# Side-chain swaps in a minibinder against YcgZ

YcgZ is a two-component-system connector protein from Enterobacterales. The site considered here is a largely helical surface, with hydrophobic side chains bordered by charged residues and loops.

Target sequence: MRQNKHDGLSPETSPSLYTQGFSKEETMGRVVVEILEAGRNLNRKALCSKLLNRVESAGSEEEEKHYMKLIRLVLERDS

Starting minibinder, 85 residues: HMTKKERMEAIFKLLERILRQFKIEIDGLFKEAKSEEEKKAVRKLMGIVYPGMKVVIKKAPITEKDKEELIKLLRKVFKEVLEAN

Every structure here is modeled, and every verdict on binding is a prediction from scoring that model, with nothing measured. Each candidate alters the current lead, the best binder so far, which at first is the starting design.

## Ile48Leu

Binder Ile48, on helix 2, nestles against target Glu25, Met28, Leu70 and Leu73. Can its isomer leucine stand in?

The swap is predicted to be damaging. No reliable binding arrangement emerges, so new contacts are unknown, but this patch may prefer isoleucine's branching near the backbone.

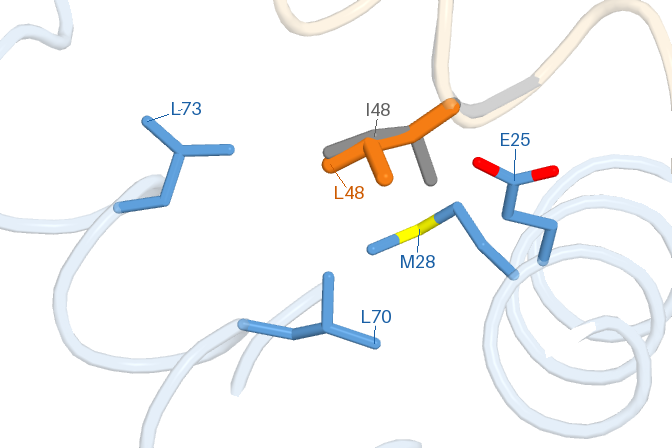
Ile48Leu overlaid on the lead's pose, with the old side chain gray, the new one orange, and target Glu25, Met28, Leu70 and Leu73 blue. These views use one predicted model apiece and draw its polar contacts as dashes; a bond that most other predictions lack is treated as absent in the text.

## Lys59Trp

On helix 2, binder Lys59 forms a salt bridge with target Glu26. What does tryptophan do here?

It is expected to reduce affinity. The binder's placement becomes uncertain, plausibly because an uncharged ring cannot replace the ion pair.

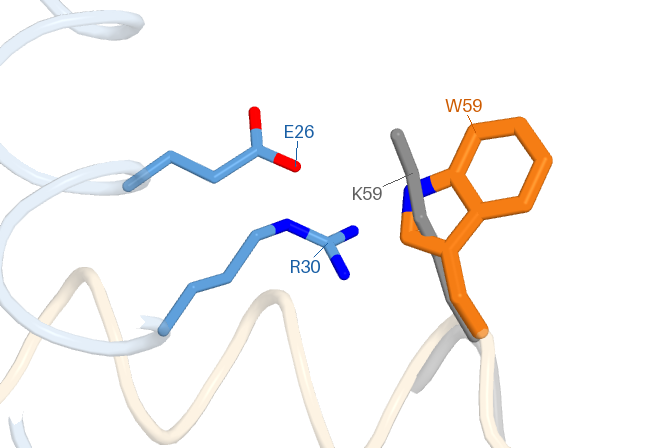
Lys59Trp overlaid on the lead's pose, beside target Glu26 and Arg30.

## Met53Glu

Binder Met53, also on helix 2, rests against target Val33. How does glutamate compare?

This candidate is inferior by the score and cannot be positioned with confidence. Burying a carboxylate against a nonpolar surface is probably costly.

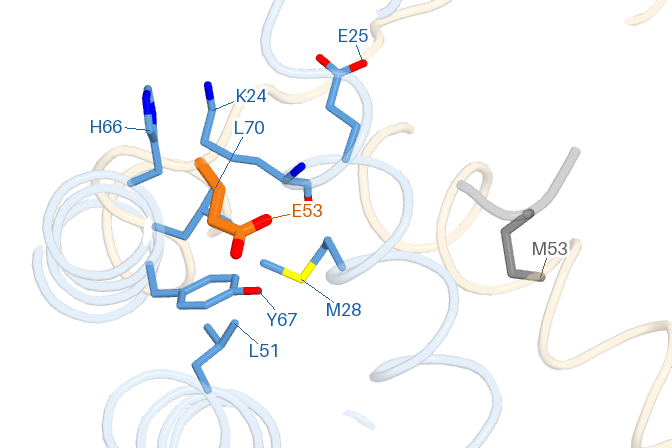
Met53Glu overlaid on the lead's pose, with target residues including Glu25, Met28 and Leu70.

## Gln21Trp/Leu45Phe

Binder Gln21, on helix 1, touches target Leu36, while binder Leu45, on helix 2, only grazes target Leu47. What happens when both become aromatic?

A weaker binder is expected, and the model gives no dependable complex. The rings may crowd the interface, though this pair cannot apportion the blame.

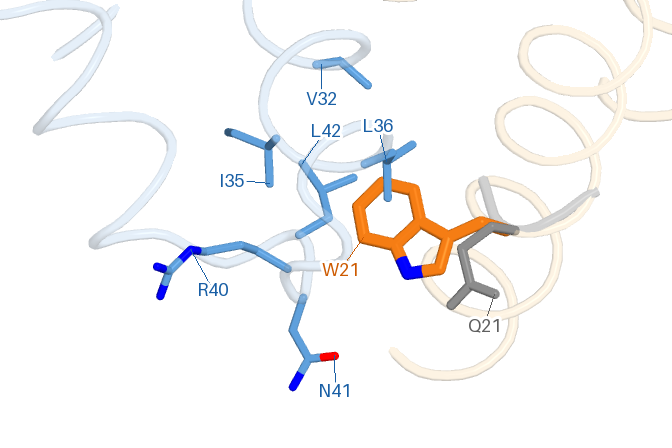
Gln21Trp overlaid on the lead's pose, near target Leu36, Arg40 and Leu42.

## Ile18Val/Ala41Glu

Binder Ile18, on helix 1, meets target Val33, Leu36 and Glu37, and binder Ala41, on helix 2, hardly reaches target Arg77. What follows from trimming one and charging the other?

The pair is predicted to be advantageous, and this candidate becomes the current lead. Val18 retains target Val33 and Leu36, while Glu41 forms salt bridges with target Arg44 and Arg77. Charge pairing is a likely explanation, but neither swap is tested alone.

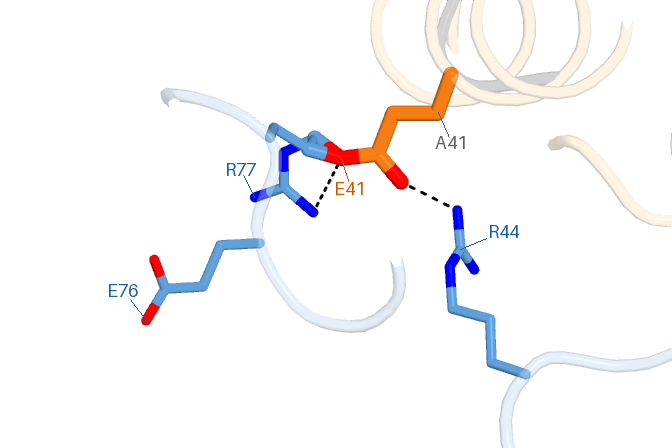
Ala41Glu with target Arg44, Glu76 and Arg77, the earlier binder overlaid on the new pose.

## Glu41Asp

Binder Glu41 now bridges those two target arginines. Does a shorter acid change anything?

Aspartate is superior by the score and is carried forward. The binder shifts, and Asp41 gives up target Arg77 but holds target Arg44 through both a salt bridge and a backbone hydrogen bond. Binder Lys44 also gains target Glu76. The shorter side chain may let the helix sit closer.

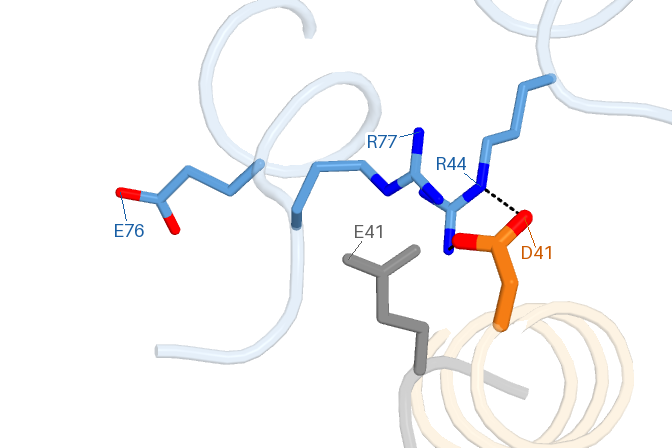
Glu41Asp beside target Arg44, Glu76 and Arg77.

## Glu25Asp

Binder Glu25, on helix 1, lies against Leu42 in a target loop. What does the same shortening do here?

It is predicted to be tolerated, with essentially no change, so the current lead stays. Asp25 keeps the contact and adds a hydrogen bond to the backbone of target Leu42, which brings no evident benefit.

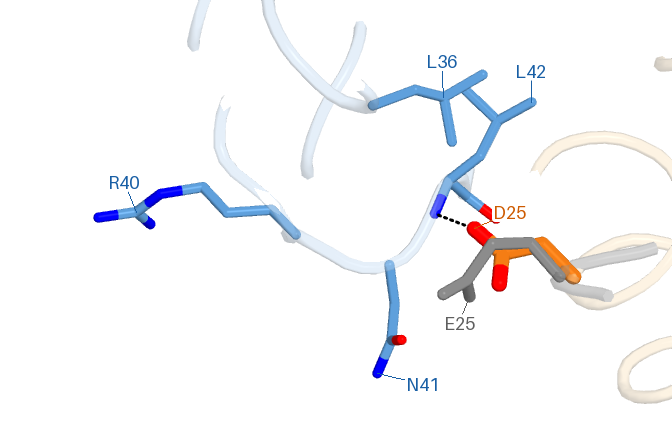
Glu25Asp near target Leu36, Arg40, Asn41 and Leu42.

## Asp41Val

Binder Asp41 engages target Arg44 by charge and by hydrogen bond. How does the similarly sized valine fare?

The swap is expected to reduce affinity. Val41 leans on target Arg77 and loses both links to target Arg44, suggesting that nonpolar contact cannot replace an acid here.

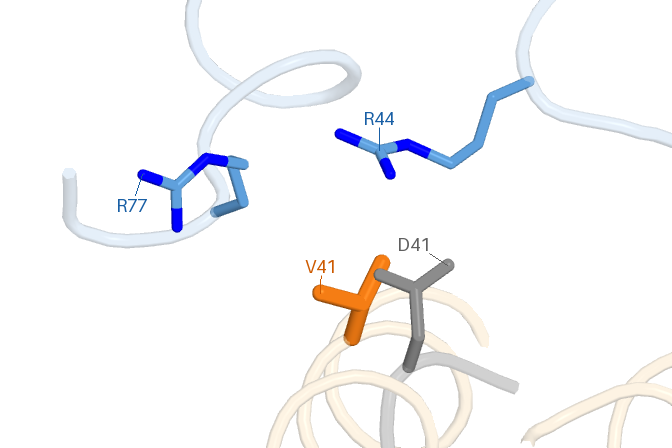
Asp41Val with target Arg44 and Arg77.

## Glu25Asn

The current lead still has Glu25 against target Leu42. What if a neutral amide takes its place?

This candidate is expected to be a stronger binder and takes the lead. Asn25 touches target Asn41 and Leu42 and hydrogen-bonds to the latter's backbone. Binder Phe22, Leu45 and Ile48 gain target Leu36, Arg44 and Leu73, respectively, while binder Lys44 and Met53 lose target Glu76 and Val33. Since aspartate also bonds to that backbone, the benefit may come from exchanging a charge for an amide.

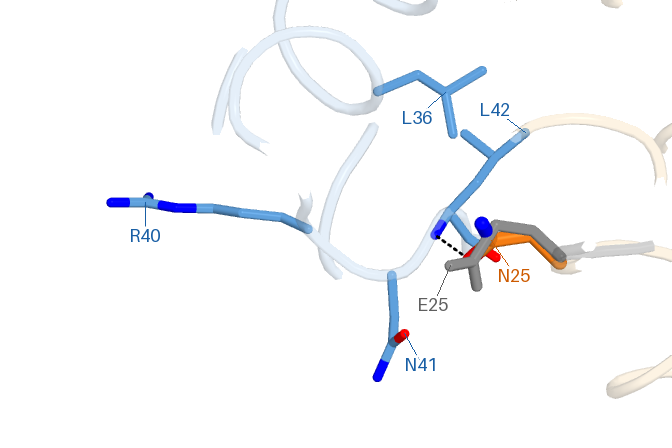
Glu25Asn near target Leu36, Arg40, Asn41 and Leu42.

## Gln21Leu/Asn25Asp

Binder Gln21 contacts target Leu36, and binder Asn25 holds the target loop at Asn41 and Leu42. How do leucine and aspartate perform together?

They are inferior by the score. Both positions keep their contacts, while binder Phe22 loses target Leu36 and binder Met53 regains target Val33. Restoring the negative charge could be responsible, although Leu21 may contribute.

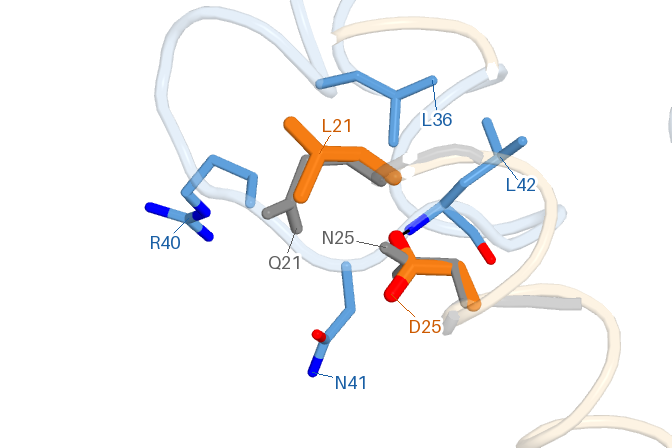
Gln21Leu/Asn25Asp with target Leu36, Arg40, Asn41 and Leu42.

## Val56Asn

Binder Val56, on helix 2, covers target Gly29 and Arg30. What is the effect of a polar side chain?

Asparagine is predicted to be damaging. It touches only target Gly29, and binder Leu45 loses target Arg44. Valine probably fits the shallow surface at the glycine better, with no polar group to strip of water.

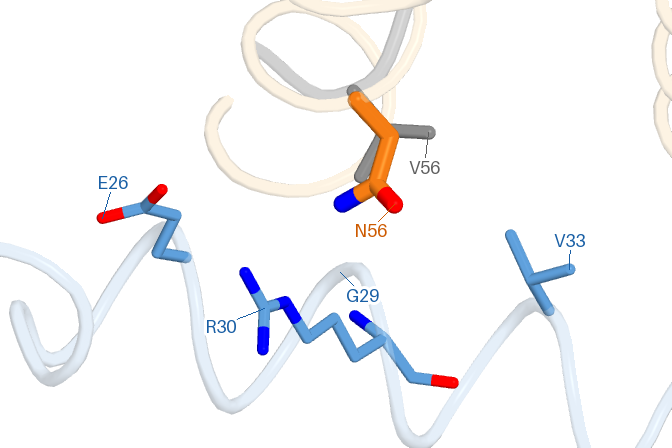
Val56Asn facing target Glu26, Gly29, Arg30 and Val33.

## Leu45Arg

In the current lead, Leu45 lies along target Arg44. What happens with arginine at this binder position?

A far weaker binder is expected. No trustworthy pose is found, but repulsion from target Arg44 and lost hydrophobic packing are plausible causes.

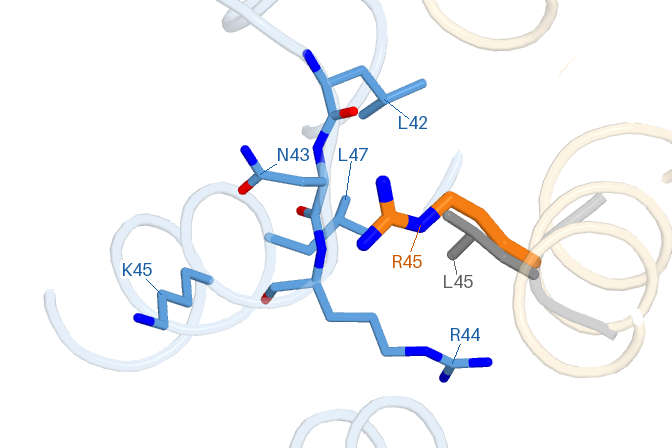
Leu45Arg overlaid on the lead's pose, near target Leu42, Arg44 and Leu47.

## Val49Trp

Binder Val49, on helix 2, sits against target Val32. What does a much larger side chain bring?

The swap is predicted to be severely damaging, even though Trp49 reaches target Val32, Leu42 and Leu47, and binder Phe22 and Met53 gain contacts. Binder Asp41 loses its backbone hydrogen bond to target Arg44. The contacts alone do not explain so large a drop, but the ring may strain the fit.

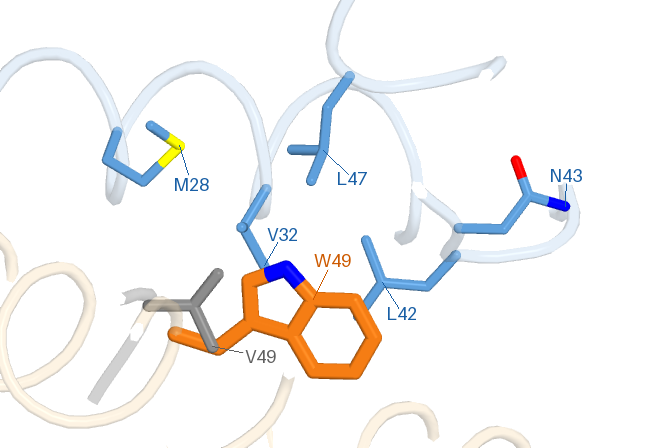
Val49Trp among target Met28, Val32, Leu42 and Leu47.

## Gln21Trp

Binder Gln21 still touches target Leu36. How does tryptophan do without a second swap?

It is inferior by the score. Trp21 keeps target Leu36, adds target Gly39 and hydrogen-bonds to the backbone of target Arg40, while binder Val18 gains target Glu37. These added contacts leave the decline unexplained.

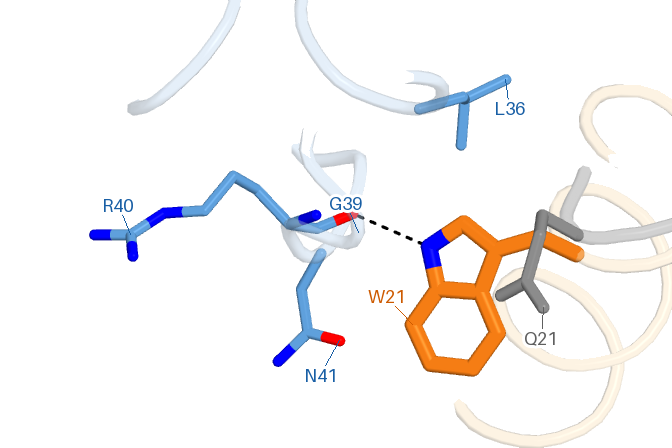
Gln21Trp beside target Leu36, Gly39, Arg40 and Asn41.

## Val18Leu/Val49Ser

Binder Val18 meets target Val33 and Leu36, and binder Val49 meets target Val32. What if the first grows and the second turns polar?

The pair is predicted to be tolerated, scoring about level with the current lead, which stays. Leu18 adds target Glu37, whereas Ser49 only brushes target Val32 and Leu42. The pose shifts, moving binder Leu45 from target Arg44 to Leu42 and Leu47 and separating binder Gln21 from target Leu36. Gains and losses may cancel.

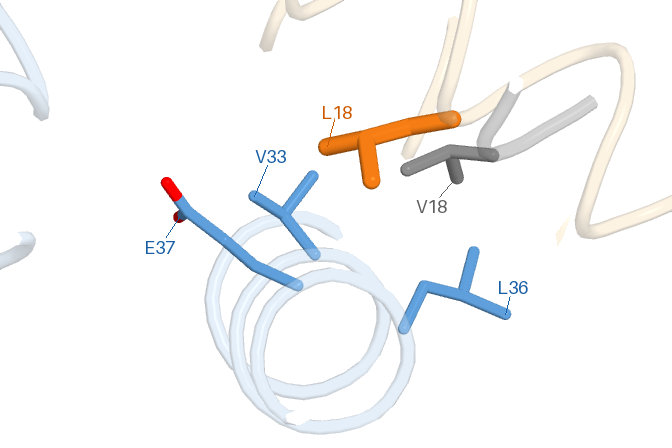
Val18Leu against target Val33, Leu36 and Glu37.

## Phe22Ile

Binder Phe22, on helix 1, rests on target Leu36 and Leu42. How does a branched aliphatic side chain compare with the ring?

Isoleucine is expected to enhance affinity greatly, making this the current lead. Ile22 contacts target Val32 and Leu36, binder Arg17 forms a salt bridge with target Glu37, and binder Lys44 hydrogen-bonds to the backbone of target Leu73. Some contacts disappear, including the backbone hydrogen bond of binder Asp41. Removing the ring may let both helices settle more favorably.

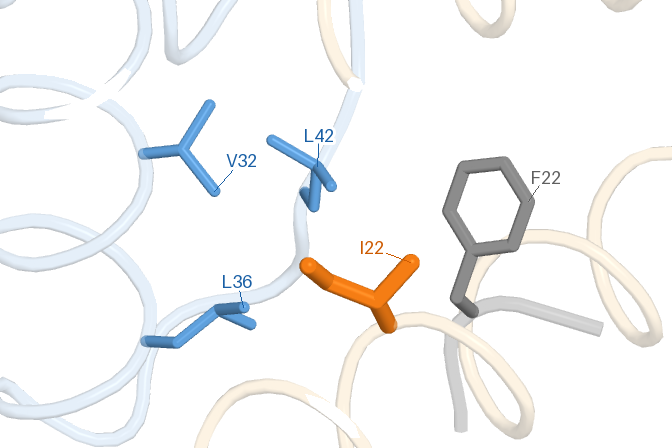
Phe22Ile with target Val32, Leu36 and Leu42.

## What YcgZ wants from a binder

The best design overall carries Ile18Val/Phe22Ile/Glu25Asn/Ala41Asp. It is far superior to the start by the score, and its interface is modeled with confidence.

Final sequence: HMTKKERMEAIFKLLERVLRQIKINIDGLFKEAKSEEEKKDVRKLMGIVYPGMKVVIKKAPITEKDKEELIKLLRKVFKEVLEAN

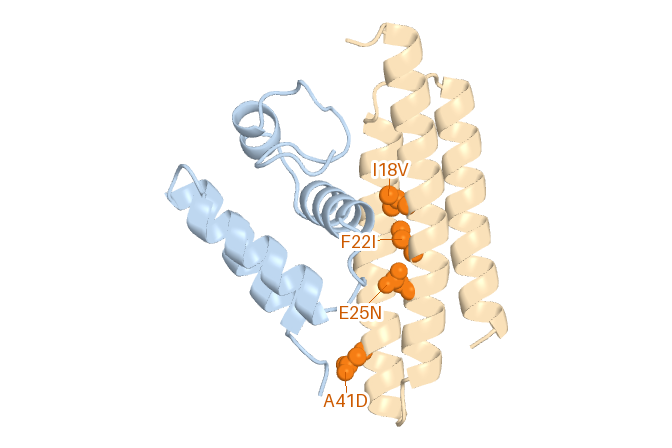
The final complex, with the target pale blue, the binder pale orange, and side chains that differ from the start as orange spheres.

The predictions favor a core of modestly sized hydrophobic side chains. Binder Val18, Ile22, Val49 and Met53 cover the target patch of Val32, Val33 and Leu36, with isoleucine strongly preferred to phenylalanine at position 22. Binder Leu45, Ile48 and Val56 extend this nonpolar surface.

Around that core, they favor a short acid at binder position 41 facing target Arg44 and Arg77, a neutral amide at 25 beside the backbone of target Leu42, and lysine at 59 opposite target Glu26.

They disfavor tryptophan at binder positions 21, 49 and 59, arginine at 45, glutamate at 53, asparagine at 56, valine at 41 and even leucine at 48. Matching shape and charge appears to matter more than adding contacts.